A glutamine, polar among the leucines around it, projects from a helix at the heart of this site on a DUF6933 domain-containing protein from Pseudomonadota. The binder is a nanobody, and each chain is numbered sequentially, without antibody conventions. All structures and binding effects here are computed rather than measured, and may be mistaken.

Target: MLYLKCTTDVQKALGLTKANLSEPEPSKAPLGHWYVNRFDLARHKALVFMSEPTLLSFILYEGKKPLSPTTLPQMFLAGLSQLLLLRGFSQNVVEKAITPYHTGLFAKTDSRSALGSLNDIVARYQWSVEGSGGLDSCDLTAIIMQANKAPQRRLGWDSAWNAVEAKLSKLS

Starting nanobody: EVQLVESGGGLVQPGRSLTLSCAASGFTVSNAFMGWYRQAPGKQRELVAAIYSGKTSYADSVKGRFTISRDNAKNSIYLQMNSLRPEDTALYYCAAFLRFSADMYWGQGTQVTVSS

Predicted structure:
Amino acid sequence: MLYLKCTTDVQKALGLTKANLSEPEPSKAPLGHWYVNRFDLARHKALVFMSEPTLLSFILYEGKKPLSPTTLPQMFLAGLSQLLLLRGFSQNVVEKAITPYHTGLFAKTDSRSALGSLNDIVARYQWSVEGSGGLDSCDLTAIIMQANKAPQRRLGWDSAWNAVEAKLSKLS
Amino acid sequence: EVQLVESGGGLVQPGRSLTLSCAASGFTVSNAFMGWYRQAPGKQRELVAAIYSGKTSYADSVKGRFTISRDNAKNSIYLQMNSLRPEDTALYYCAAFLRFSADMYWGQGTQVTVSS
Repeated sequence: MLYLKCTTDVQKALGLTKANLSEPEPSKAPLGHWYVNRFDLARHKALVFMSEPTLLSFILYEGKKPLSPTTLPQMFLAGLSQLLLLRGFSQNVVEKAITPYHTGLFAKTDSRSALGSLNDIVARYQWSVEGSGGLDSCDLTAIIMQANKAPQRRLGWDSAWNAVEAKLSKLS
Repeated sequence: EVQLVESGGGLVQPGRSLTLSCAASGFTVSNAFMGWYRQAPGKQRELVAAIYSGKTSYADSVKGRFTISRDNAKNSIYLQMNSLRPEDTALYYCAAFLRFSADMYWGQGTQVTVSS
């Protein structure tokens, strides 16, 4: 079961009401529940997704298709699959990692510390993309891959990639 | 604007080969994460093979039998399917994910049926 813990901006963008939001159950997925925020990135709107237990993150810049409660989980699965394959995880490991996420629900954000990490990650993406001359000039894939190598205080100054490797090594 | 057009599906006997083609327009295939997905009746859509950033990946069930490739001059990707088995029977979709864009594009699908 996927729980997408959505900030207020995401809830508004999706048209979610209180009836659309569930209380998260404990996750059985290796990468846990995910935080989602919508933010400004170099004259675009973008989504950031962050794994709560590993702080693994990626962004998707918004294109022509509208966001909806149906499309957001599909965007998440596509983005996560791409990210893990680009990192070099086998397709078998990636499929096992995302299998719990084929059914998805929405929730409120519920941790101040997770939101703090999410806000720090957003700021790092904004700095990296703008420092590279904006979305049209940057290597967005390289920026996302490098962002997940950064030491994270909430991981004891380990990286999100190392936390993900620990979680996914058990699936092979 | 963005279009993916699949071709090459059909009915074949077990052990035979097929080549699927996917012609892309509205973007450059070398700049995208491109994949072949399949969906058998009553099953979830699954990623069969992907090509991205000079790398390829395969589902374990097709590894060694299927090969994904890209032709940048024709702006196309291909799936060479060898040693076909009845369990490879599915609707095969070409898909494109434009470098962490929120938009993902799908073709209409092409049917592959493997039976005696």

Problem: In the binder, CDR2's Tyr52 touches target Leu85 and Leu86. CDR3's Phe97 covers target Leu60, Ala78, Gly79 and Gln82, while its Ser101 meets target Tyr61. Would Y52F/F97N/S101Y be expected to raise or lower binding?

Solution: Lower it, the prediction says. Binder Phe52 keeps both leucines and Tyr101 adds target Gly63, but binder Asn97 only hydrogen-bonds to target Gln82. Lost nonpolar contact at 97 is a plausible cause, though the edits are not separated.

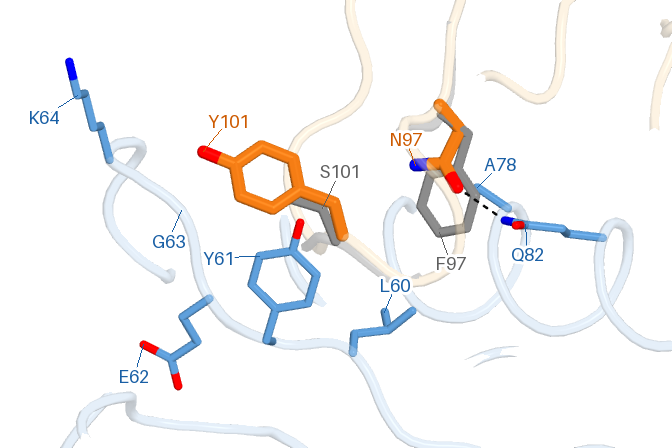
F97N/S101Y near target Leu60, Tyr61 and Gln82, with old side chains gray, new ones orange and target residues blue. Throughout, dashed lines are the polar contacts of just the one model drawn; the text goes by what most predictions agree on, which may be fewer bonds.

Problem: Binder Phe33, in CDR1, touches target Gln82 and Leu85, and binder Tyr58's backbone bonds to target Gln91. CDR3's Phe100 sits in a pocket of target Leu60, Gln82, Leu83, Leu86, Thr141 and Ile144. Does F33Q/Y58H/F100E reduce affinity?

Solution: Yes, predicted affinity falls sharply, and no reliable pose emerges. A carboxylate is probably costly in so greasy a pocket, although the other edits may contribute.

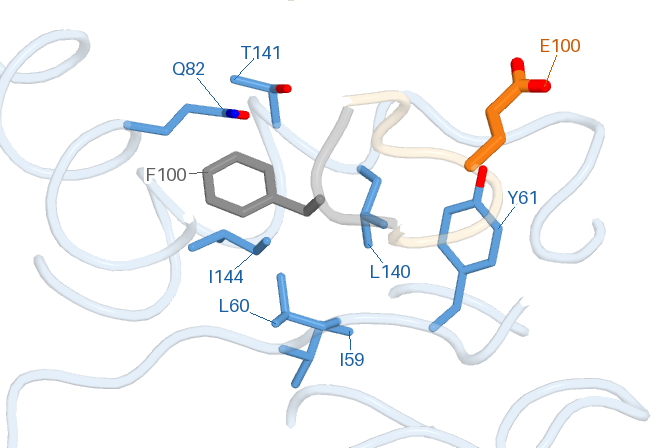
F100E laid onto the earlier pose, near target Leu60, Thr141 and Ile144.

Problem: F33Y/F97I/S101W changes two binder rings touching target Gln82 and the serine beside target Tyr61. Would dropping this design mean missing a better binder?

Solution: No, modelled binding declines greatly. The complex is too uncertain for contacts to explain why.

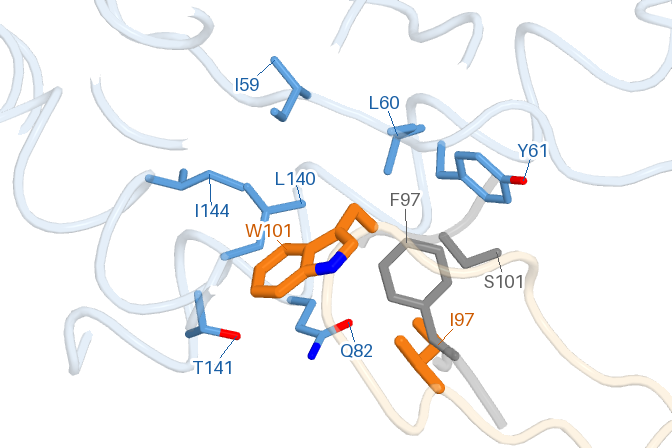
S101W/F97I with target Leu60, Tyr61 and Gln82.

Problem: Binder Ser53, in CDR2, grazes target Leu86. CDR3's Arg99 grazes target Tyr61 and Leu140, and its Ser101 rests on that tyrosine. Should S53G/R99W/S101F raise or lower binding?

Solution: It is predicted to lower it substantially. Two more aromatic rings might crowd CDR3, but there is no dependable structure to confirm this.

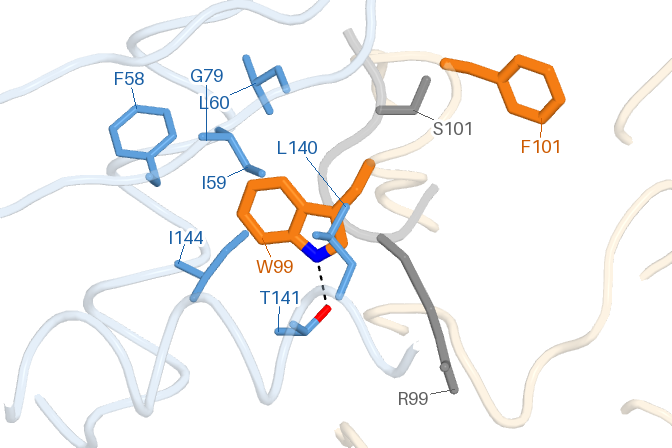
R99W/S101F with target Leu60, Leu140 and Thr141.

Problem: R99G alone removes the binder side chain skimming target Tyr61 and Leu140. Does it reduce affinity?

Solution: Yes, computed affinity drops steeply and the binder's placement becomes uncertain. Arginine's faint contacts do not explain this; glycine may loosen this version of the loop.

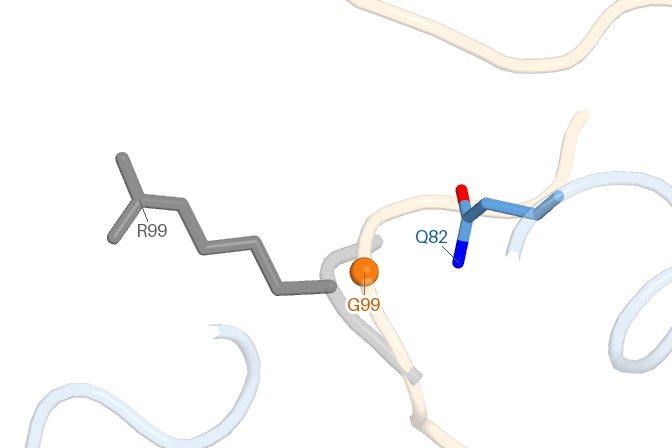
R99G beside target Gln82.

Problem: S53Y/F97M/R99S replaces the binder's lightly engaged Ser53 and Arg99, plus the ring spanning target Leu60 and Ala78. Would skipping it forfeit a better binder?

Solution: No, binding is expected to decline. Binder Tyr53 now leans on target Leu86, but binder Met97 misses target Leu60, and CDR3 loses contacts with target Met75 and Lys65. The loop seems less well seated.

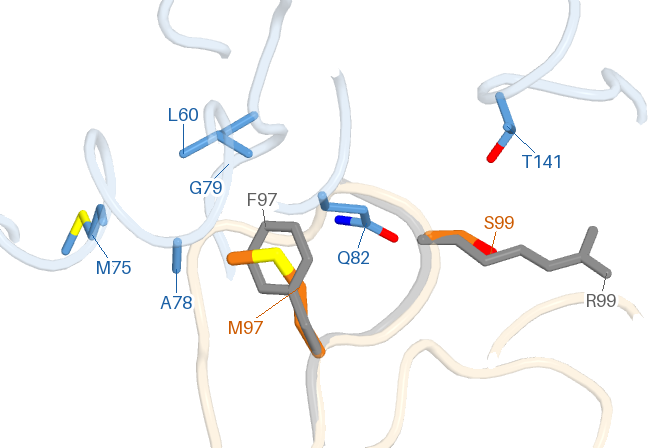
F97M/R99S with target Leu60, Ala78 and Thr141.

Problem: F97L/R99G/F100W alters binder Phe97 on target Leu60 and Ala78, binder Arg99 near target Tyr61, and binder Phe100 in the pocket. Relative to the start, still the best design so far, should binding rise or fall?

Solution: It is predicted to rise greatly, and all three edits carry forward. Binder Trp100 keeps the backbone bond to target Tyr61, additionally reaches target Phe58, Gly79 and Leu140, and hydrogen-bonds to target Thr141. Binder Leu97 retains target Leu60 and Ala78, while binder Gly99's backbone bonds to target Gln82. The pose shifts, moving binder Phe33 from target Leu85 toward Ala78 and Ser81.

The indole probably fills the pocket better while supplying a hydrogen-bond donor, and smaller neighbours may let it settle. No edit earns sole credit, but R99G fares badly alone, so its effect evidently depends on context.

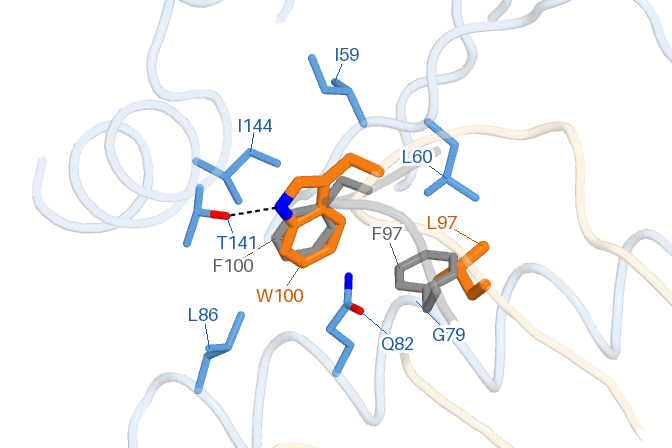
F100W/F97L among target Leu60, Gln82, Thr141 and Ile144.

Problem: Binder Phe33 and Leu97 now share target Ala78, and CDR3's Tyr105 lies against target Lys65. Does F33E/L97I/Y105F reduce affinity?

Solution: Yes, modelled affinity falls heavily, leaving no trustworthy pose. Charge at 33 or branching near the backbone at 97 may suit the helix face poorly.

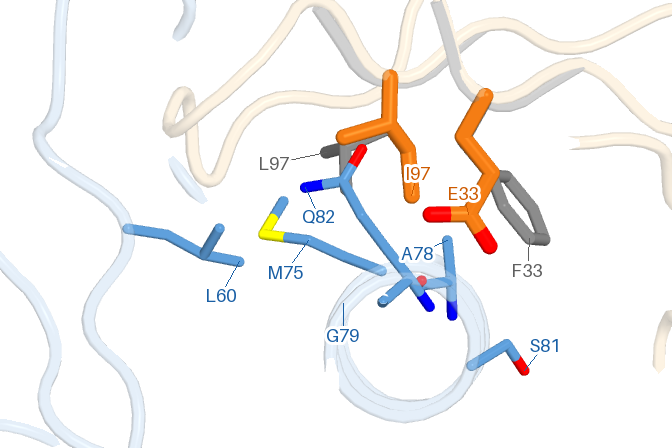
L97I/F33E laid onto the earlier pose, near target Leu60, Ala78 and Ser81.

Problem: Binder Ser57, in CDR2, touches target Glu95, and binder Gly99 bonds to target Gln82. CDR3's Ala102 nestles against target Leu60, Glu62 and Met75, pairing backbones with target Tyr61. Would omitting S57R/G99N/A102V mean missing a better binder?

Solution: No, predicted binding is far weaker. Binder Arg57 adds target Ile98, but binder Asn99 loses the bond to target Gln82, and binder Val102 leaves target Met75 while reaching Leu47 and Leu67. Either CDR3 edit could disturb a close fit.

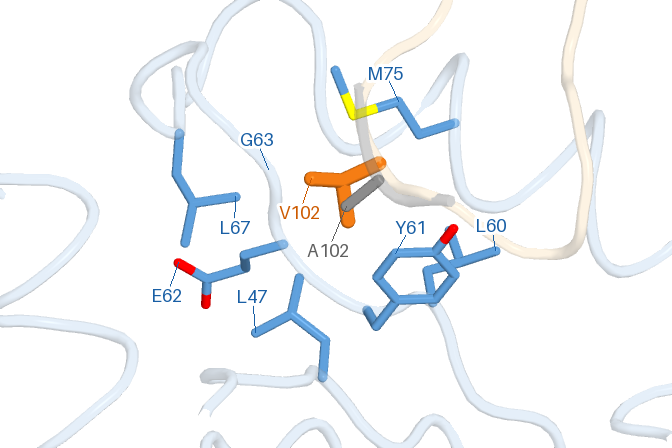
A102V among target Leu47, Leu60, Leu67 and Met75.

Problem: Binder Thr56 hydrogen-bonds to target Gln91, binder Ser57 meets target Glu95, and binder Trp100 fills the pocket. Would T56L/S57N/W100I raise or lower binding?

Solution: Lower it considerably, by prediction, with no credible pose. Losing the indole is a likely cause, perhaps compounded by losing threonine's hydroxyl.

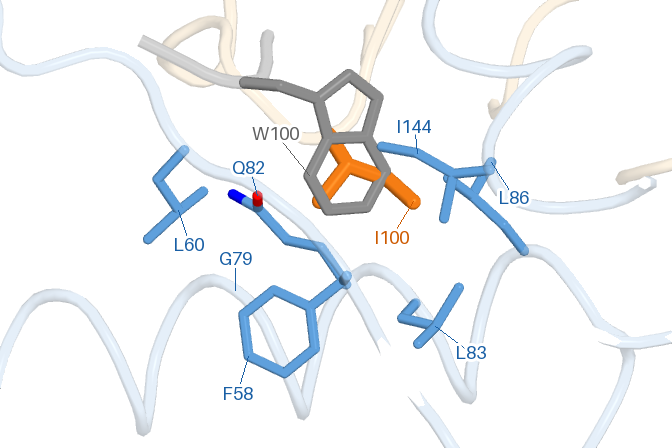
W100I with target Phe58, Leu83 and Ile144.

Problem: S57R alone lengthens the binder side chain beside target Glu95. Does it reduce affinity?

Solution: No, computed affinity seems steady, and the edit is not kept. Binder Arg57 gains target Ile98 and a hydrogen bond to target Ser81, but contacts with target Gln74 and Leu60 are lost elsewhere. These changes may cancel, and no salt bridge to the glutamate appears.

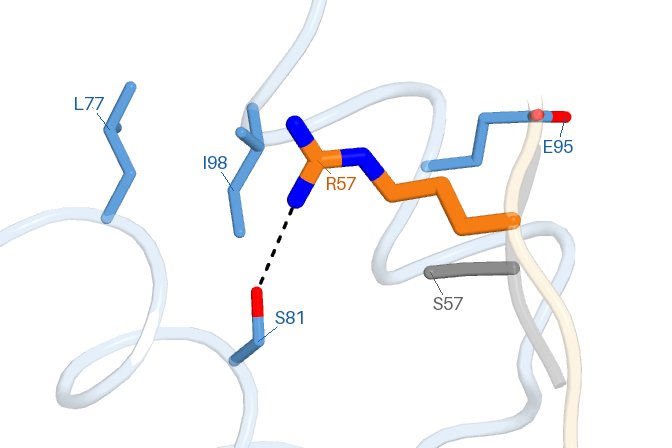
S57R near target Ser81, Glu95 and Ile98.

Problem: A102V alone enlarges the binder methyl group facing target Leu60, Glu62 and Met75. Would discarding it cost a better binder?

Solution: No, expected binding declines steeply. Binder Val102 keeps the backbone bond and reaches target Leu67, but loses target Met75. Binder Leu97 and Asp103 lose target Leu60 and Gly63 respectively, suggesting that even modest extra bulk displaces the loop.

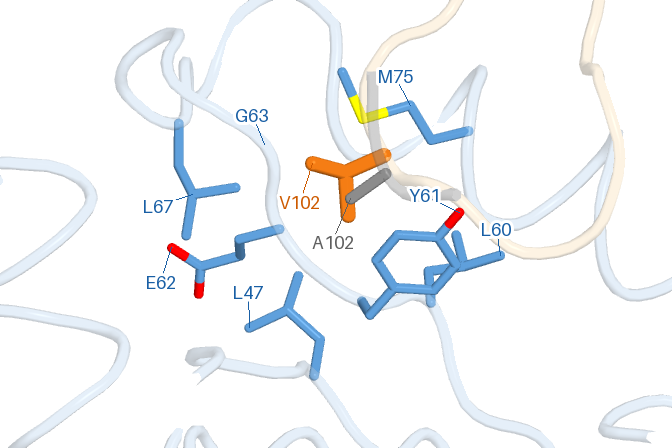
A102V beside target Leu60, Gly63 and Leu67.

Problem: Binder Tyr52 covers target Gln82, Leu85 and Leu86, and binder Gly99 bonds to that glutamine. CDR3's Asp103 hydrogen-bonds to the backbone of target Gly63, Lys64 and Lys65. Should Y52N/G99E/D103L raise or lower binding?

Solution: Predicted binding is much lower, and the pose is unresolved. Leucine cannot reproduce aspartate's side-chain hydrogen bonds, one possible cause among three edits.

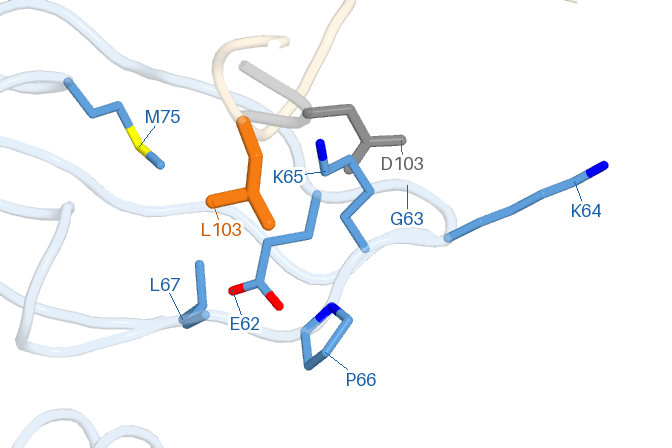
D103L laid onto the earlier pose, beside target Gly63, Lys64 and Lys65.

Problem: Y52Q/L97F/W100P replaces binder residues touching target Leu85, Ala78 and the pocket, respectively. Does it reduce affinity?

Solution: Yes, modelled affinity drops severely, without a convincing complex. Proline lacks both the indole's bulk and a backbone NH, so it probably empties the pocket and may disrupt pairing with target Tyr61.

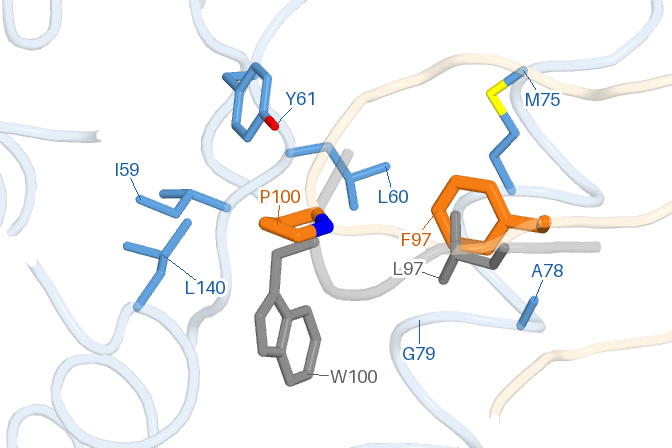
W100P/L97F with target Leu60, Tyr61 and Ala78.

Problem: W100I alone replaces the binder ring stretching between target Phe58, Leu86 and Thr141. Would leaving it out mean missing a better binder?

Solution: No, computed binding is far poorer, with no settled pose. This edit suffices for the loss, probably because isoleucine, though hydrophobic, is too short to span the pocket.

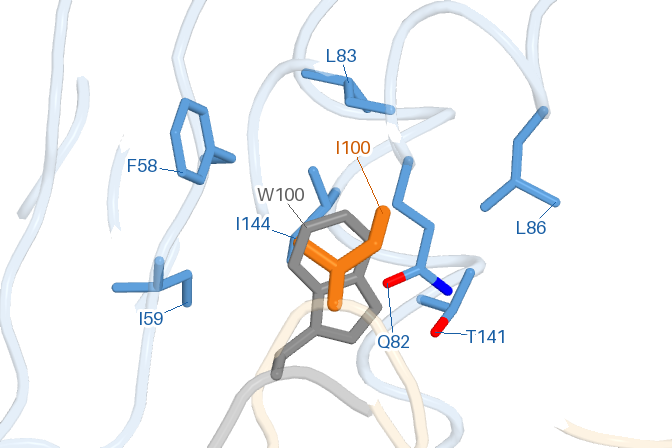
W100I with target Phe58, Leu86 and Thr141.

Problem: W100L exchanges the same pocket-filling binder tryptophan for leucine. Relative to the best design so far, should binding rise or fall?

Solution: It is expected to fall sharply. Binder Leu100 keeps the backbone bond and touches target Leu60, Leu140 and Ile144, but loses target Phe58, Gly79, Gln82, Leu83 and Leu86, plus the Thr141 hydrogen bond. Hydrophobicity apparently cannot substitute for the indole's size and shape.

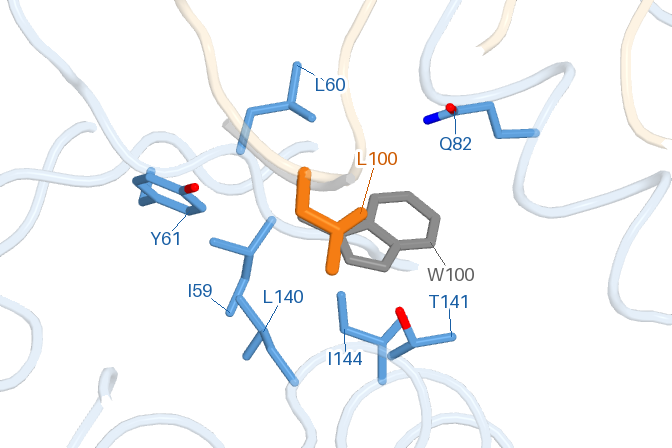
W100L near target Leu60, Leu140, Thr141 and Ile144.

Problem: S57I puts a branched hydrocarbon in place of the binder serine touching target Glu95. Does it reduce affinity?

Solution: No, predicted affinity increases, and the edit is kept. Binder Ile57 retains target Glu95 and adds target Leu85, Gln91 and Val94. It probably covers a nonpolar patch that serine is too small to reach and arginine bypasses.

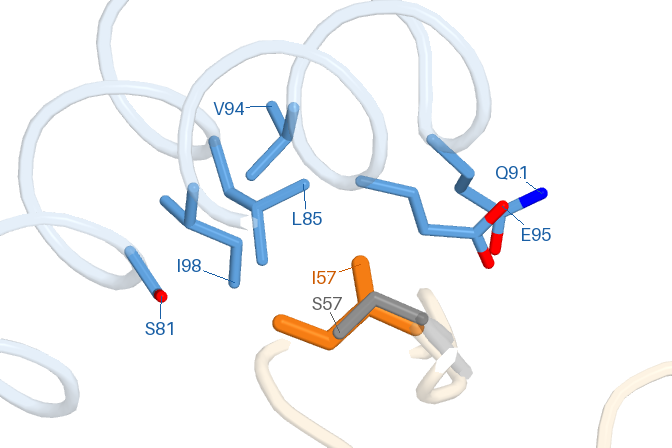
S57I among target Leu85, Gln91, Val94 and Glu95.

The best design overall carries S57I/F97L/R99G/F100W and is predicted to bind far better than the start: EVQLVESGGGLVQPGRSLTLSCAASGFTVSNAFMGWYRQAPGKQRELVAAIYSGKTIYADSVKGRFTISRDNAKNSIYLQMNSLRPEDTALYYCAALLGWSADMYWGQGTQVTVSS

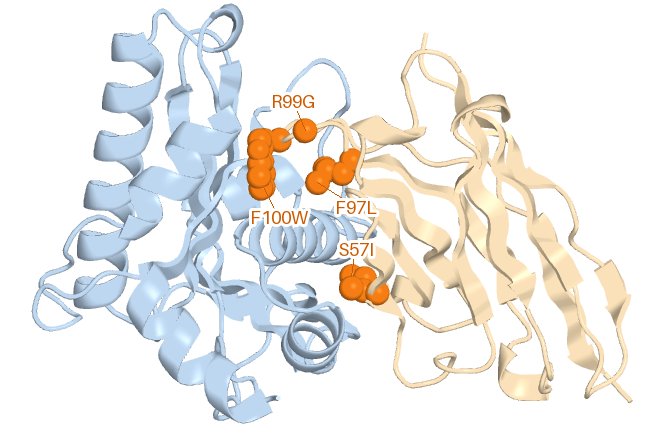
The final complex, with the target pale blue, the binder pale orange and side chains that differ from the start as orange spheres.

The predictions favor a binder anchored by tryptophan at 100, filling the hydrophobic pocket and hydrogen-bonding to target Thr141. They favor it together with binder Leu97 and Gly99, though that glycine is unfavorable on its own. Further along CDR3, a small Ala102 suits backbone pairing with target Tyr61, and binder Asp103, never edited alone, supplies acceptors for the target backbone at 63 to 65.

Against the target's helices, the predictions favor a compact hydrophobe, isoleucine, at binder position 57. Binder Phe33 and Tyr52 provide aromatic cover nearby, although their individual worth is untested. The clearest things to avoid are smaller aliphatic residues at 100 and extra bulk at 102. Combined edits also caution against charge or proline at 100, polar replacements at 33, 52 and 97, and large aromatics at 101.